# Fitting a nanobody to a YdeI/OmpD-associated family protein

The starting design was a nanobody that sat with all three CDR loops against a largely helical face of its target, a YdeI/OmpD-associated family protein from Sphingomonadales.

Target sequence: MTANAADPDFRHDTPDLFTAAFDGDPALKARWDALTDLSRNEYICWVTSANQQATVDKRFARLAEEVLEGKRRPCCWPGCPHRRETARNFIAP

Starting nanobody: EVQLVESGGGLVQTGDSLRLSCAASGSSLSTGIRAWFRQAPGKQRELVARVFLSGLTNYADFAKVRFTISRDTAKQTVYLQMSSLRPEDTAVYYCAVILLSGAYWGQGTQVTVSS

Co-folded model of the target and the binder:
Amino acid sequence: MTANAADPDFRHDTPDLFTAAFDGDPALKARWDALTDLSRNEYICWVTSANQQATVDKRFARLAEEVLEGKRRPCCWPGCPHRRETARNFIAP
Amino acid sequence: EVQLVESGGGLVQTGDSLRLSCAASGSSLSTGIRAWFRQAPGKQRELVARVFLSGLTNYADFAKVRFTISRDTAKQTVYLQMSSLRPEDTAVYYCAVILLSGAYWGQGTQVTVSS
């Protein structure tokens, strides 16, 4: 089993379900679109990294709350593992 | 699956108050955002109020002063208290549970506010 190399420029594609949810919520969409690519990546990674659908749904609900409050990254999230610099030192690009 | 049943709509006069209820069943309500939307004839459905998992609330501008959303978690029921009703508030009111995968909607309850 081979792990992909960490890449500080890595960005998740925005899932179609996120796009559909934001299209139905103009206030949330406006705040989401105002985020940086990095901020959006952190939220996408955090939500999609959950193993259970209930956790995915809970994290998405919290994403909506936090983004509407003006937050730029998930609370207590250590960061997207696809971007972590410590993993890059071990895994060549 | 989630099933939502709205109640409490009706015909009222300008200035009246009205409390809508939304009972949920068969759902994992601990994971979704509970919300009220409304749709007047010929208009798009619009958010009225929502309550997040934390208990924090968010309101559309027109609703901030006159409407209050609240939740009774033990009954899996969400309420919309509407005060100082105006003819412009006439609409079908829908409750919803919003998840990433989509939304579950009730069938709606009509609120009609006469002059």
């Amino acid at each position: 089993m081979t792990a992909n190399a960490a890449d500080p420029d890595f960005r998740h594609d925005t899932p179609d379900l996120f796009t559909a949810a934001f299209d139905g919520d103009p206030a949330l969409k406006a705040r989401w679109d105002a985020l940086t690519d990095l901020s959006r990546n952190e939220y996408i990674c955090w939500v999609t990294s959950a193993n259970q659908q209930a956790t995915v749904d809970k994290r998405f609900a919290r994403l909506a709350e936090e983004v509407l409050e003006g937050k730029r990254r998930p609370c207590c999230w250590p960061g997207c593992p696809h971007r972590r610099e410590t993993a890059r030192n071990f895994i060549a690009p | 699956e989630v099933q939502l049943v709205e109640s409490g709509g009706g015909l009222v006069q300008t200035g009246d108050s009205l409390r809508l209820s939304c009972a949920a069943s068969g759902s994992s309500l601990s994971t979704g955002i509970r919300a009220w939307f409304r749709q007047a004839p010929g208009k798009q459905r619009e958010l009225v109020a929502r309550v997040f998992l934390s208990g924090l609330t968010n309101y559309a501008d027109f609703a901030k002063v006159r409407f209050t959303i609240s939740r009774d978690t033990a009954k899996q029921t969400v309420y919309l208290q509407m005060s100082s009703l105006r003819p412009e508030d006439t609409a079908v009111y829908y409750c919803a549970v919003i998840l990433l995968s989509g939304a579950y909607w009730g069938q709606g309850t009509q609120v009609t506010v006469s002059s």

Every structure and binding effect here was inferred by computation, and none was observed experimentally. Numbering is sequential along each chain and follows no antibody scheme.

In CDR1, T31 and I33 rested on the target's A54 and A61, respectively. In CDR2, R50 formed a salt bridge with target D25, and S54 hydrogen-bonded to target E65. Around them, F52 covered target A64, E65 and L68, L53 met K58 and A61, and L56 lay across E65 and E69. From CDR3, L99 leaned on target D57, while L100 nestled against L17, F18 and F60. Each mutant was compared with the parent sequence, meaning the best design up to that point.

## L99→N

The story with L99→N in CDR3 was that it was predicted to bind far worse than the parent sequence. Leucine had rested against target D57, and with asparagine the nanobody could not be placed reliably. The leucine may have supported the packing or the loop's shape, but there were no dependable new contacts to judge by. L99 stayed.

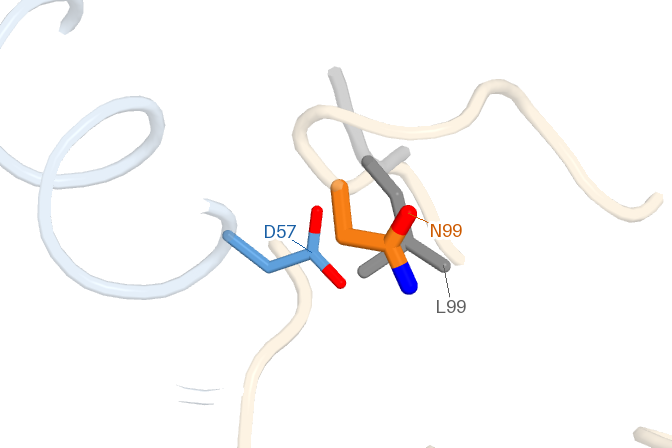
L99→N beside target D57, with the mutant laid onto the earlier pose, the old side chain in gray, the new one in orange and the target in blue. Here and below, any dashes link polar atoms that lie close in one sampled model; the discussion ignores those that don't recur across predictions.

## L56→I

The CDR2 edit L56→I went down as neutral for predicted affinity. Leucine had touched target E65 and E69, whereas isoleucine reached only E65. Either way a greasy side chain sat beside acidic ones, which may be why little changed. The edit was not kept.

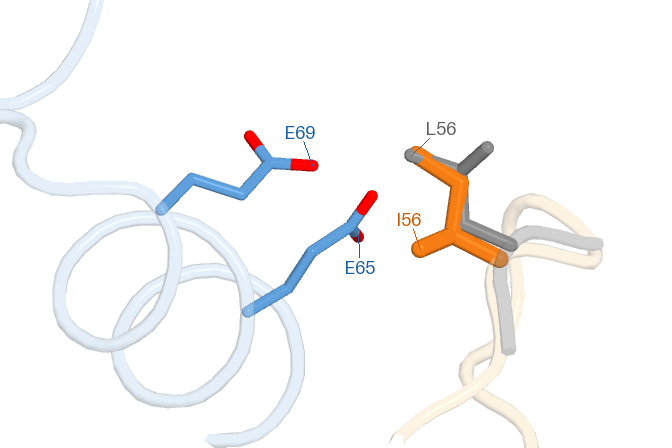
L56→I beside target E65 and E69.

## L56→G

For L56→G, the computed result was a gain in binding over the parent sequence. Glycine left target E69 and only grazed E65, and the binder's F52 lost its contact with target L68. Since less contact did better, I suspect that a hydrophobic group was a poor neighbour for two carboxylates, which prefer water or polar partners. G56 was carried forward.

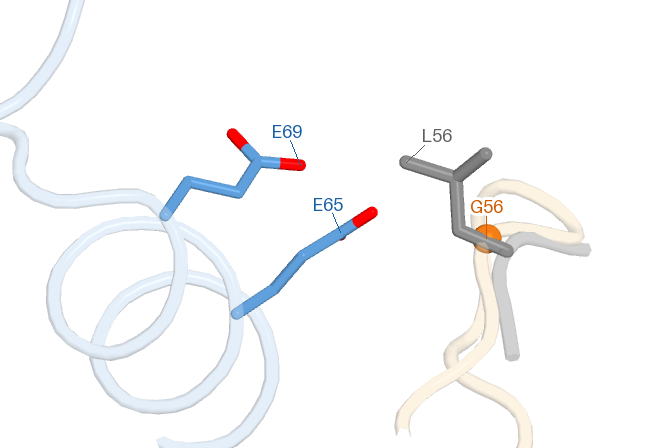
L56→G beside target E65 and E69.

## F52→G, S54→N and G56→A

What F52→G, S54→N and G56→A together did to predicted binding was reduce it sharply. In the parent sequence, F52 covered target A64 and E65, S54 hydrogen-bonded to E65, and G56 brushed it. The mutant had no trustworthy binding geometry. Removing the aromatic ring was a plausible cause, but the three effects could not be separated, and none of the edits was kept.

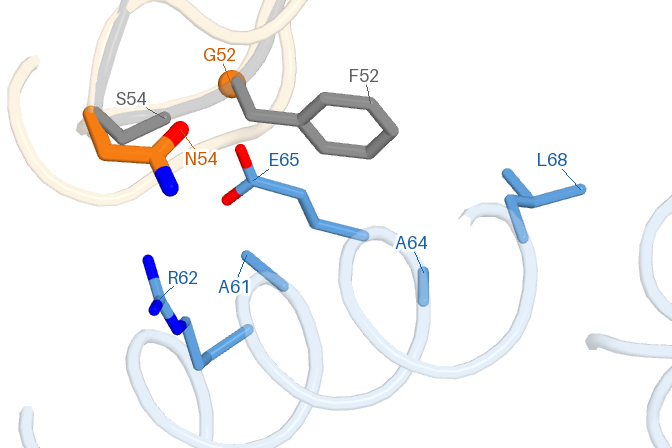
F52→G and S54→N laid onto the earlier pose, near target A61, R62, A64, E65 and L68.

## L53→N

The verdict on L53→N in CDR2 was that it hardly mattered to modelled binding. Leucine had leaned on target K58; asparagine found no stable partner, while the binder's N58 settled against target L68. The leucine contact seemed either dispensable or offset by the new one. L53 remained.

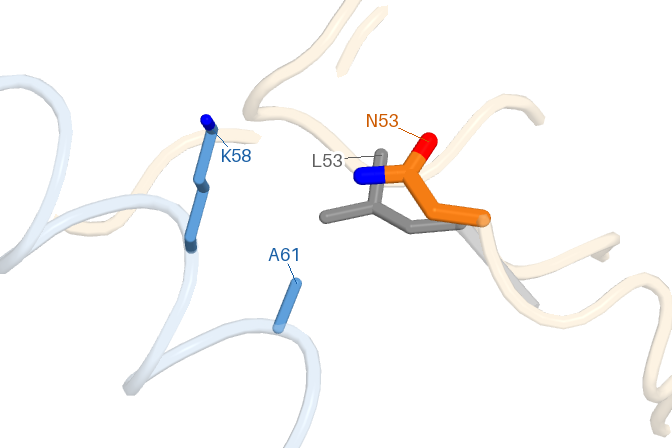
L53→N near target K58 and A61.

## S54→T

With S54→T, the upshot was about the same predicted binding. Threonine preserved the hydrogen bond to target E65 and added some packing there, and binder N58 again met target L68. The hydroxyl common to both residues was probably the useful part. The parent sequence was unchanged.

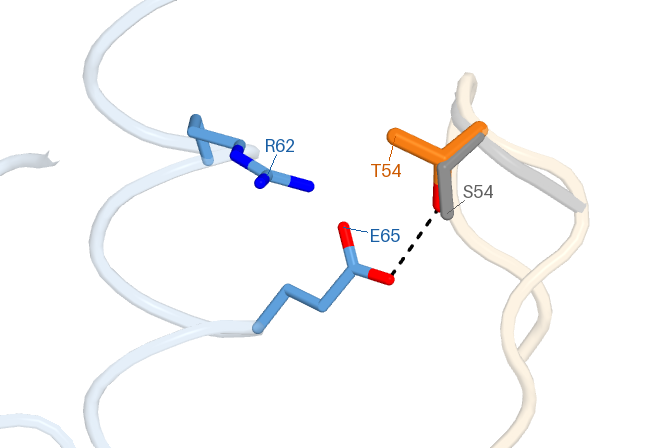
S54→T near target R62 and E65.

## N58→Q

N58→Q in CDR2 registered as strongly affinity-reducing in the prediction. Asparagine had only skimmed target L68, and the longer glutamine pressed against it. The contacts did not explain the loss, though they did show that closer contact need not help. N58 was retained.

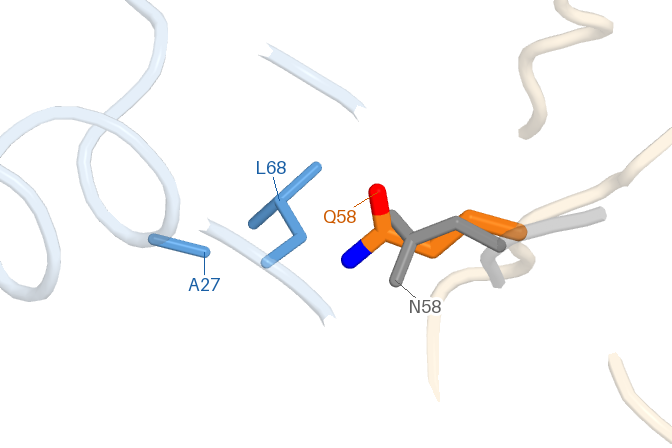
N58→Q near target A27 and L68.

## F52→L

When F52→L was examined, the result was a large loss of predicted binding relative to the parent sequence. Phenylalanine had lain over target A64 and E65, and leucine yielded no convincing placement of the nanobody. Hydrophobicity alone was apparently insufficient, suggesting that this stretch of helix suited a broad, flat ring. The edit was dropped.

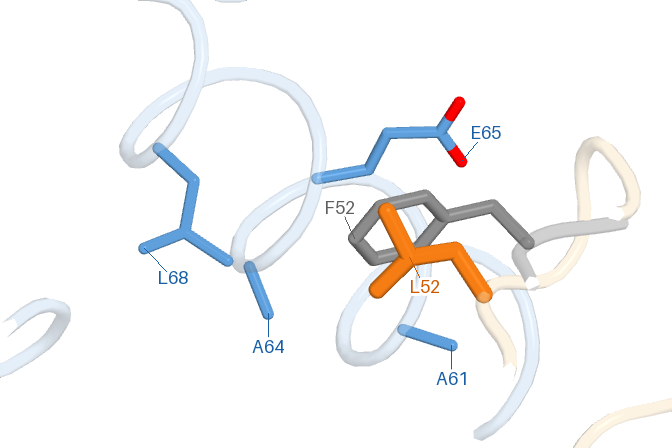
F52→L near target A61, A64, E65 and L68.

## S101→G

What S101→G in CDR3 did to modelled binding was improve it. Serine had made only glancing contact with target L17, whereas glycine formed a main-chain hydrogen bond with that residue's backbone. Glycine can adopt backbone angles that other residues find costly, which may have let the loop make this bond.

Other contacts shifted too. Binder T31 moved from target A54 to D57, F52 traded target A64 for L68, I98 picked up target A21, and I33 left target A61. G101 joined the parent sequence.

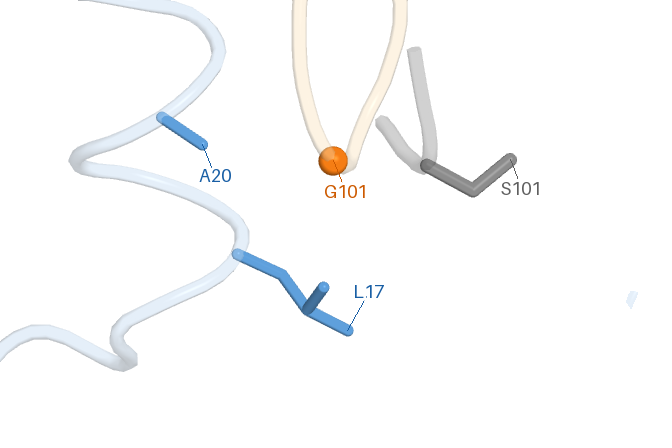
S101→G near target L17 and A20.

## T31→D, F52→Y and G56→R

Taken together, T31→D, F52→Y and G56→R were judged beneficial for predicted binding. Where glycine had scarcely reached target E65, arginine formed salt bridges with both E65 and E69. Tyrosine kept the ring's packing on target E65 and L68, and added packing and a hydrogen bond with E69. D31 rested on target D57 as threonine had, but now brought two negative charges close. Elsewhere, binder I33 gained target A64, and A103 gained target G24.

Complementing the glutamates looked like the source of the gain, possibly despite D31, but no edit was tested alone. All three were carried forward.

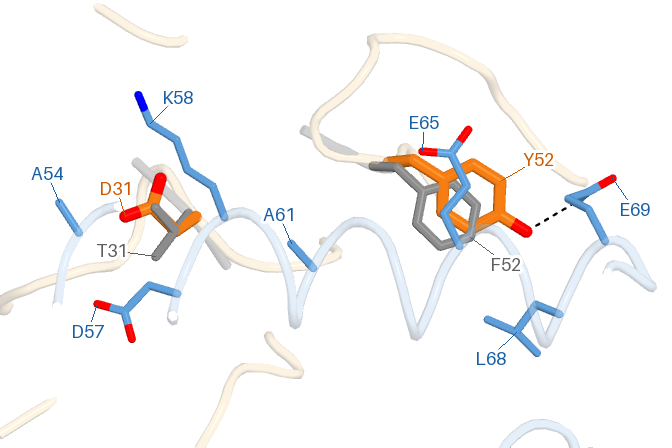
F52→Y and T31→D, with target residues including D57, E65, L68 and E69.

## I33→Y

The news on I33→Y in CDR1 was that it was predicted to bind better. Isoleucine had touched only target A64. Tyrosine held that contact, extended to L68 and hydrogen-bonded to D25, although binder I98 lost target D25 and A103 lost target G24. A ring with a polar tip seemed well matched to a hydrophobic patch bordered by a carboxylate. Y33 was kept.

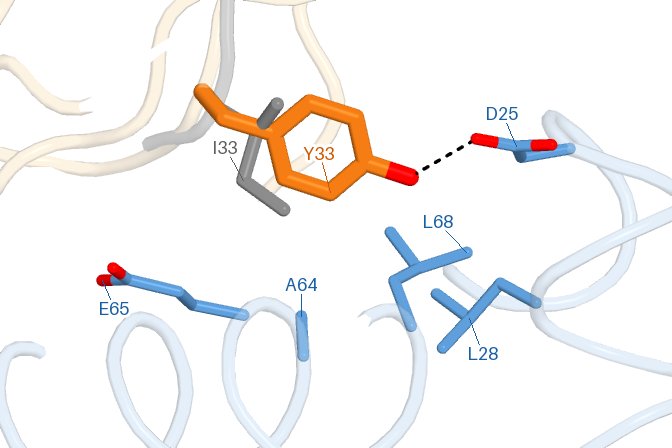
I33→Y among target D25, L28, A64, E65 and L68.

## R50→T

R50→T in CDR2 came out as severely reducing computed affinity. Arginine had paired with target D25 and lain against L68, and the short threonine made no lasting contact. Binder Y33 gained packing on target D25 and A61, and Y52 on A64. However, Y33 lost target L68, R56 lost its salt bridge to E65, and I98 lost A21. The arginine probably both supplied a charge partner and steadied its neighbours, and it stayed.

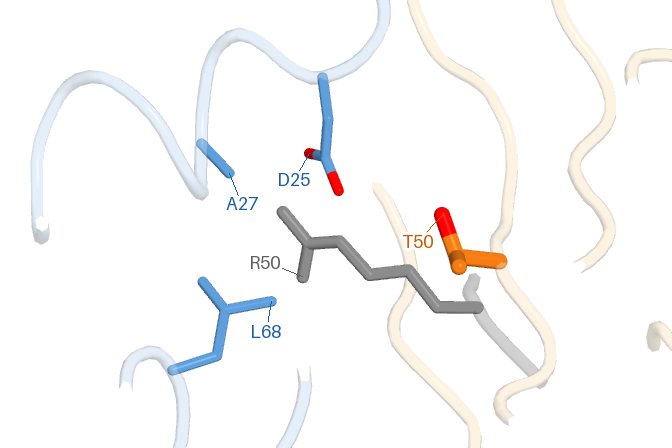
R50→T near target D25, A27 and L68.

## G102→K

For G102→K in CDR3, predicted binding fell far below that of the parent sequence. Glycine had lightly touched target L17, A20 and A21, while lysine found nothing steady to hold. Binder Y52 gained target A64, L99 gained D57, and D31 no longer sat close to that aspartate's charge, but Y33 lost target L68 and I98 lost A21. A long, charged chain may have been hard to accommodate without reseating the loop. G102 remained.

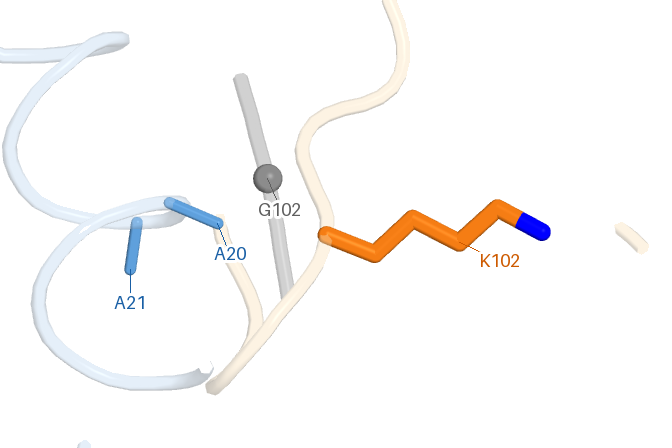
G102→K near target A20 and A21.

## L53→Y

What L53→Y did to expected binding was essentially nothing. Leucine now rested on target A61, and tyrosine touched both A61 and K58. With asparagine also neutral earlier, this looked like a tolerant position where extra surface earned little. The edit was not adopted.

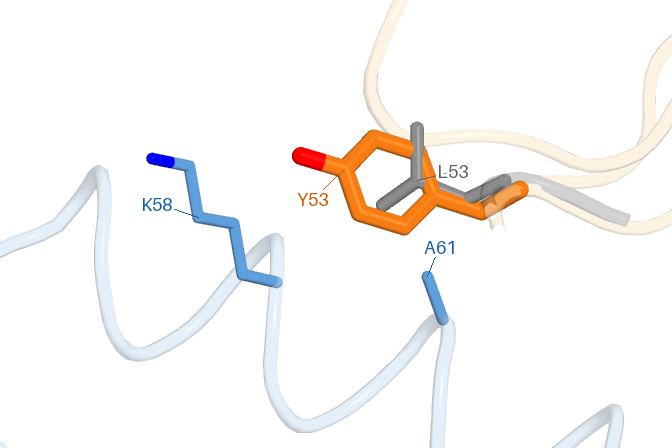
L53→Y near target K58 and A61.

## R50→N

The computed verdict on R50→N was that it badly harmed binding. In place of arginine's salt bridge to target D25 and its packing on L68, asparagine only just reached D25. Binder D31 gained target K58, but Y33, I98 and W105 lost target L68, A21 and G24, respectively. As with threonine, a short neutral side chain apparently could not replace arginine's reach and charge. R50 was retained.

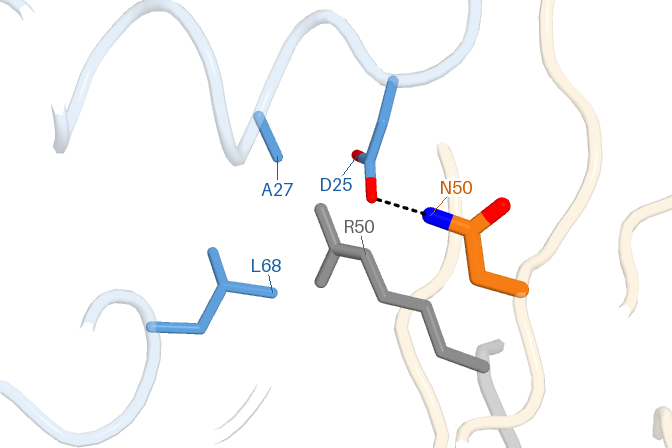
R50→N near target D25, A27 and L68.

## R56→Q, G102→Y and A103→V

With R56→Q, G102→Y and A103→V, the upshot was far weaker predicted binding. R56 had bridged to target E65 and E69, G102 had skimmed L17, A20 and A21, and A103 had brushed A20 and G24. No reliable arrangement emerged for the mutant. Lost charge in CDR2 and added bulk in CDR3 were both plausible causes, but could not be told apart. All three edits were discarded.

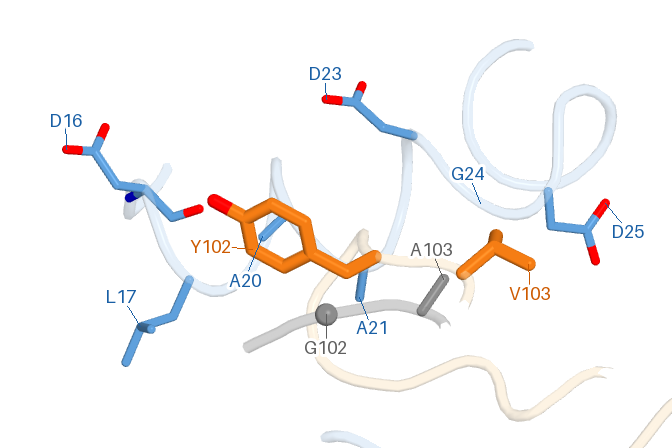
G102→Y and A103→V laid onto the earlier pose, with target residues including L17, A20, A21 and G24.

## The final design and what the target favored

The best design was the one reached with I33→Y. It differed from the start by T31→D, I33→Y, F52→Y, L56→R (by way of glycine) and S101→G. It was predicted to bind far better than the starting nanobody, with a confidently modelled interface.

Final nanobody: EVQLVESGGGLVQTGDSLRLSCAASGSSLSDGYRAWFRQAPGKQRELVARVYLSGRTNYADFAKVRFTISRDTAKQTVYLQMSSLRPEDTAVYYCAVILLGGAYWGQGTQVTVSS

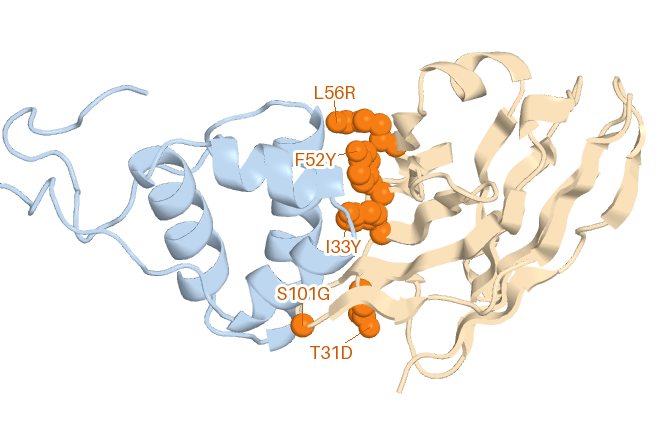
The final complex, with the target in pale blue, the binder in pale orange and the side chains that differ from the start as orange spheres.

The predictions favored a binder that answered the target's acidic residues with long, positive side chains and hydroxyls. R50 paired with target D25, R56 paired with E65 and E69, and serine or threonine at binder position 54 hydrogen-bonded to E65. Between those charges they favored aromatic rings, with Y33 covering target A64 and L68 while reaching D25, and Y52 lying on E65 and L68.

In CDR3, the preferred arrangement combined hydrophobic contacts with small residues close to the target. L100 sat against target L17, F18 and F60, and I98 against A21, while framework F37 and W105 met target D25 and G24, though none of these four was edited. Glycine was favored at binder position 101, where it bonded to the backbone of target L17, and at 102. Position 53 accepted quite different side chains.

The predictions argued against short neutral residues at binder position 50, leucine in place of the ring at 52, a greasy side chain at 56 and bulk at 102. They also disfavored N58→Q and L99→N, even though neither N58 nor L99 was a prominent contact in the final model.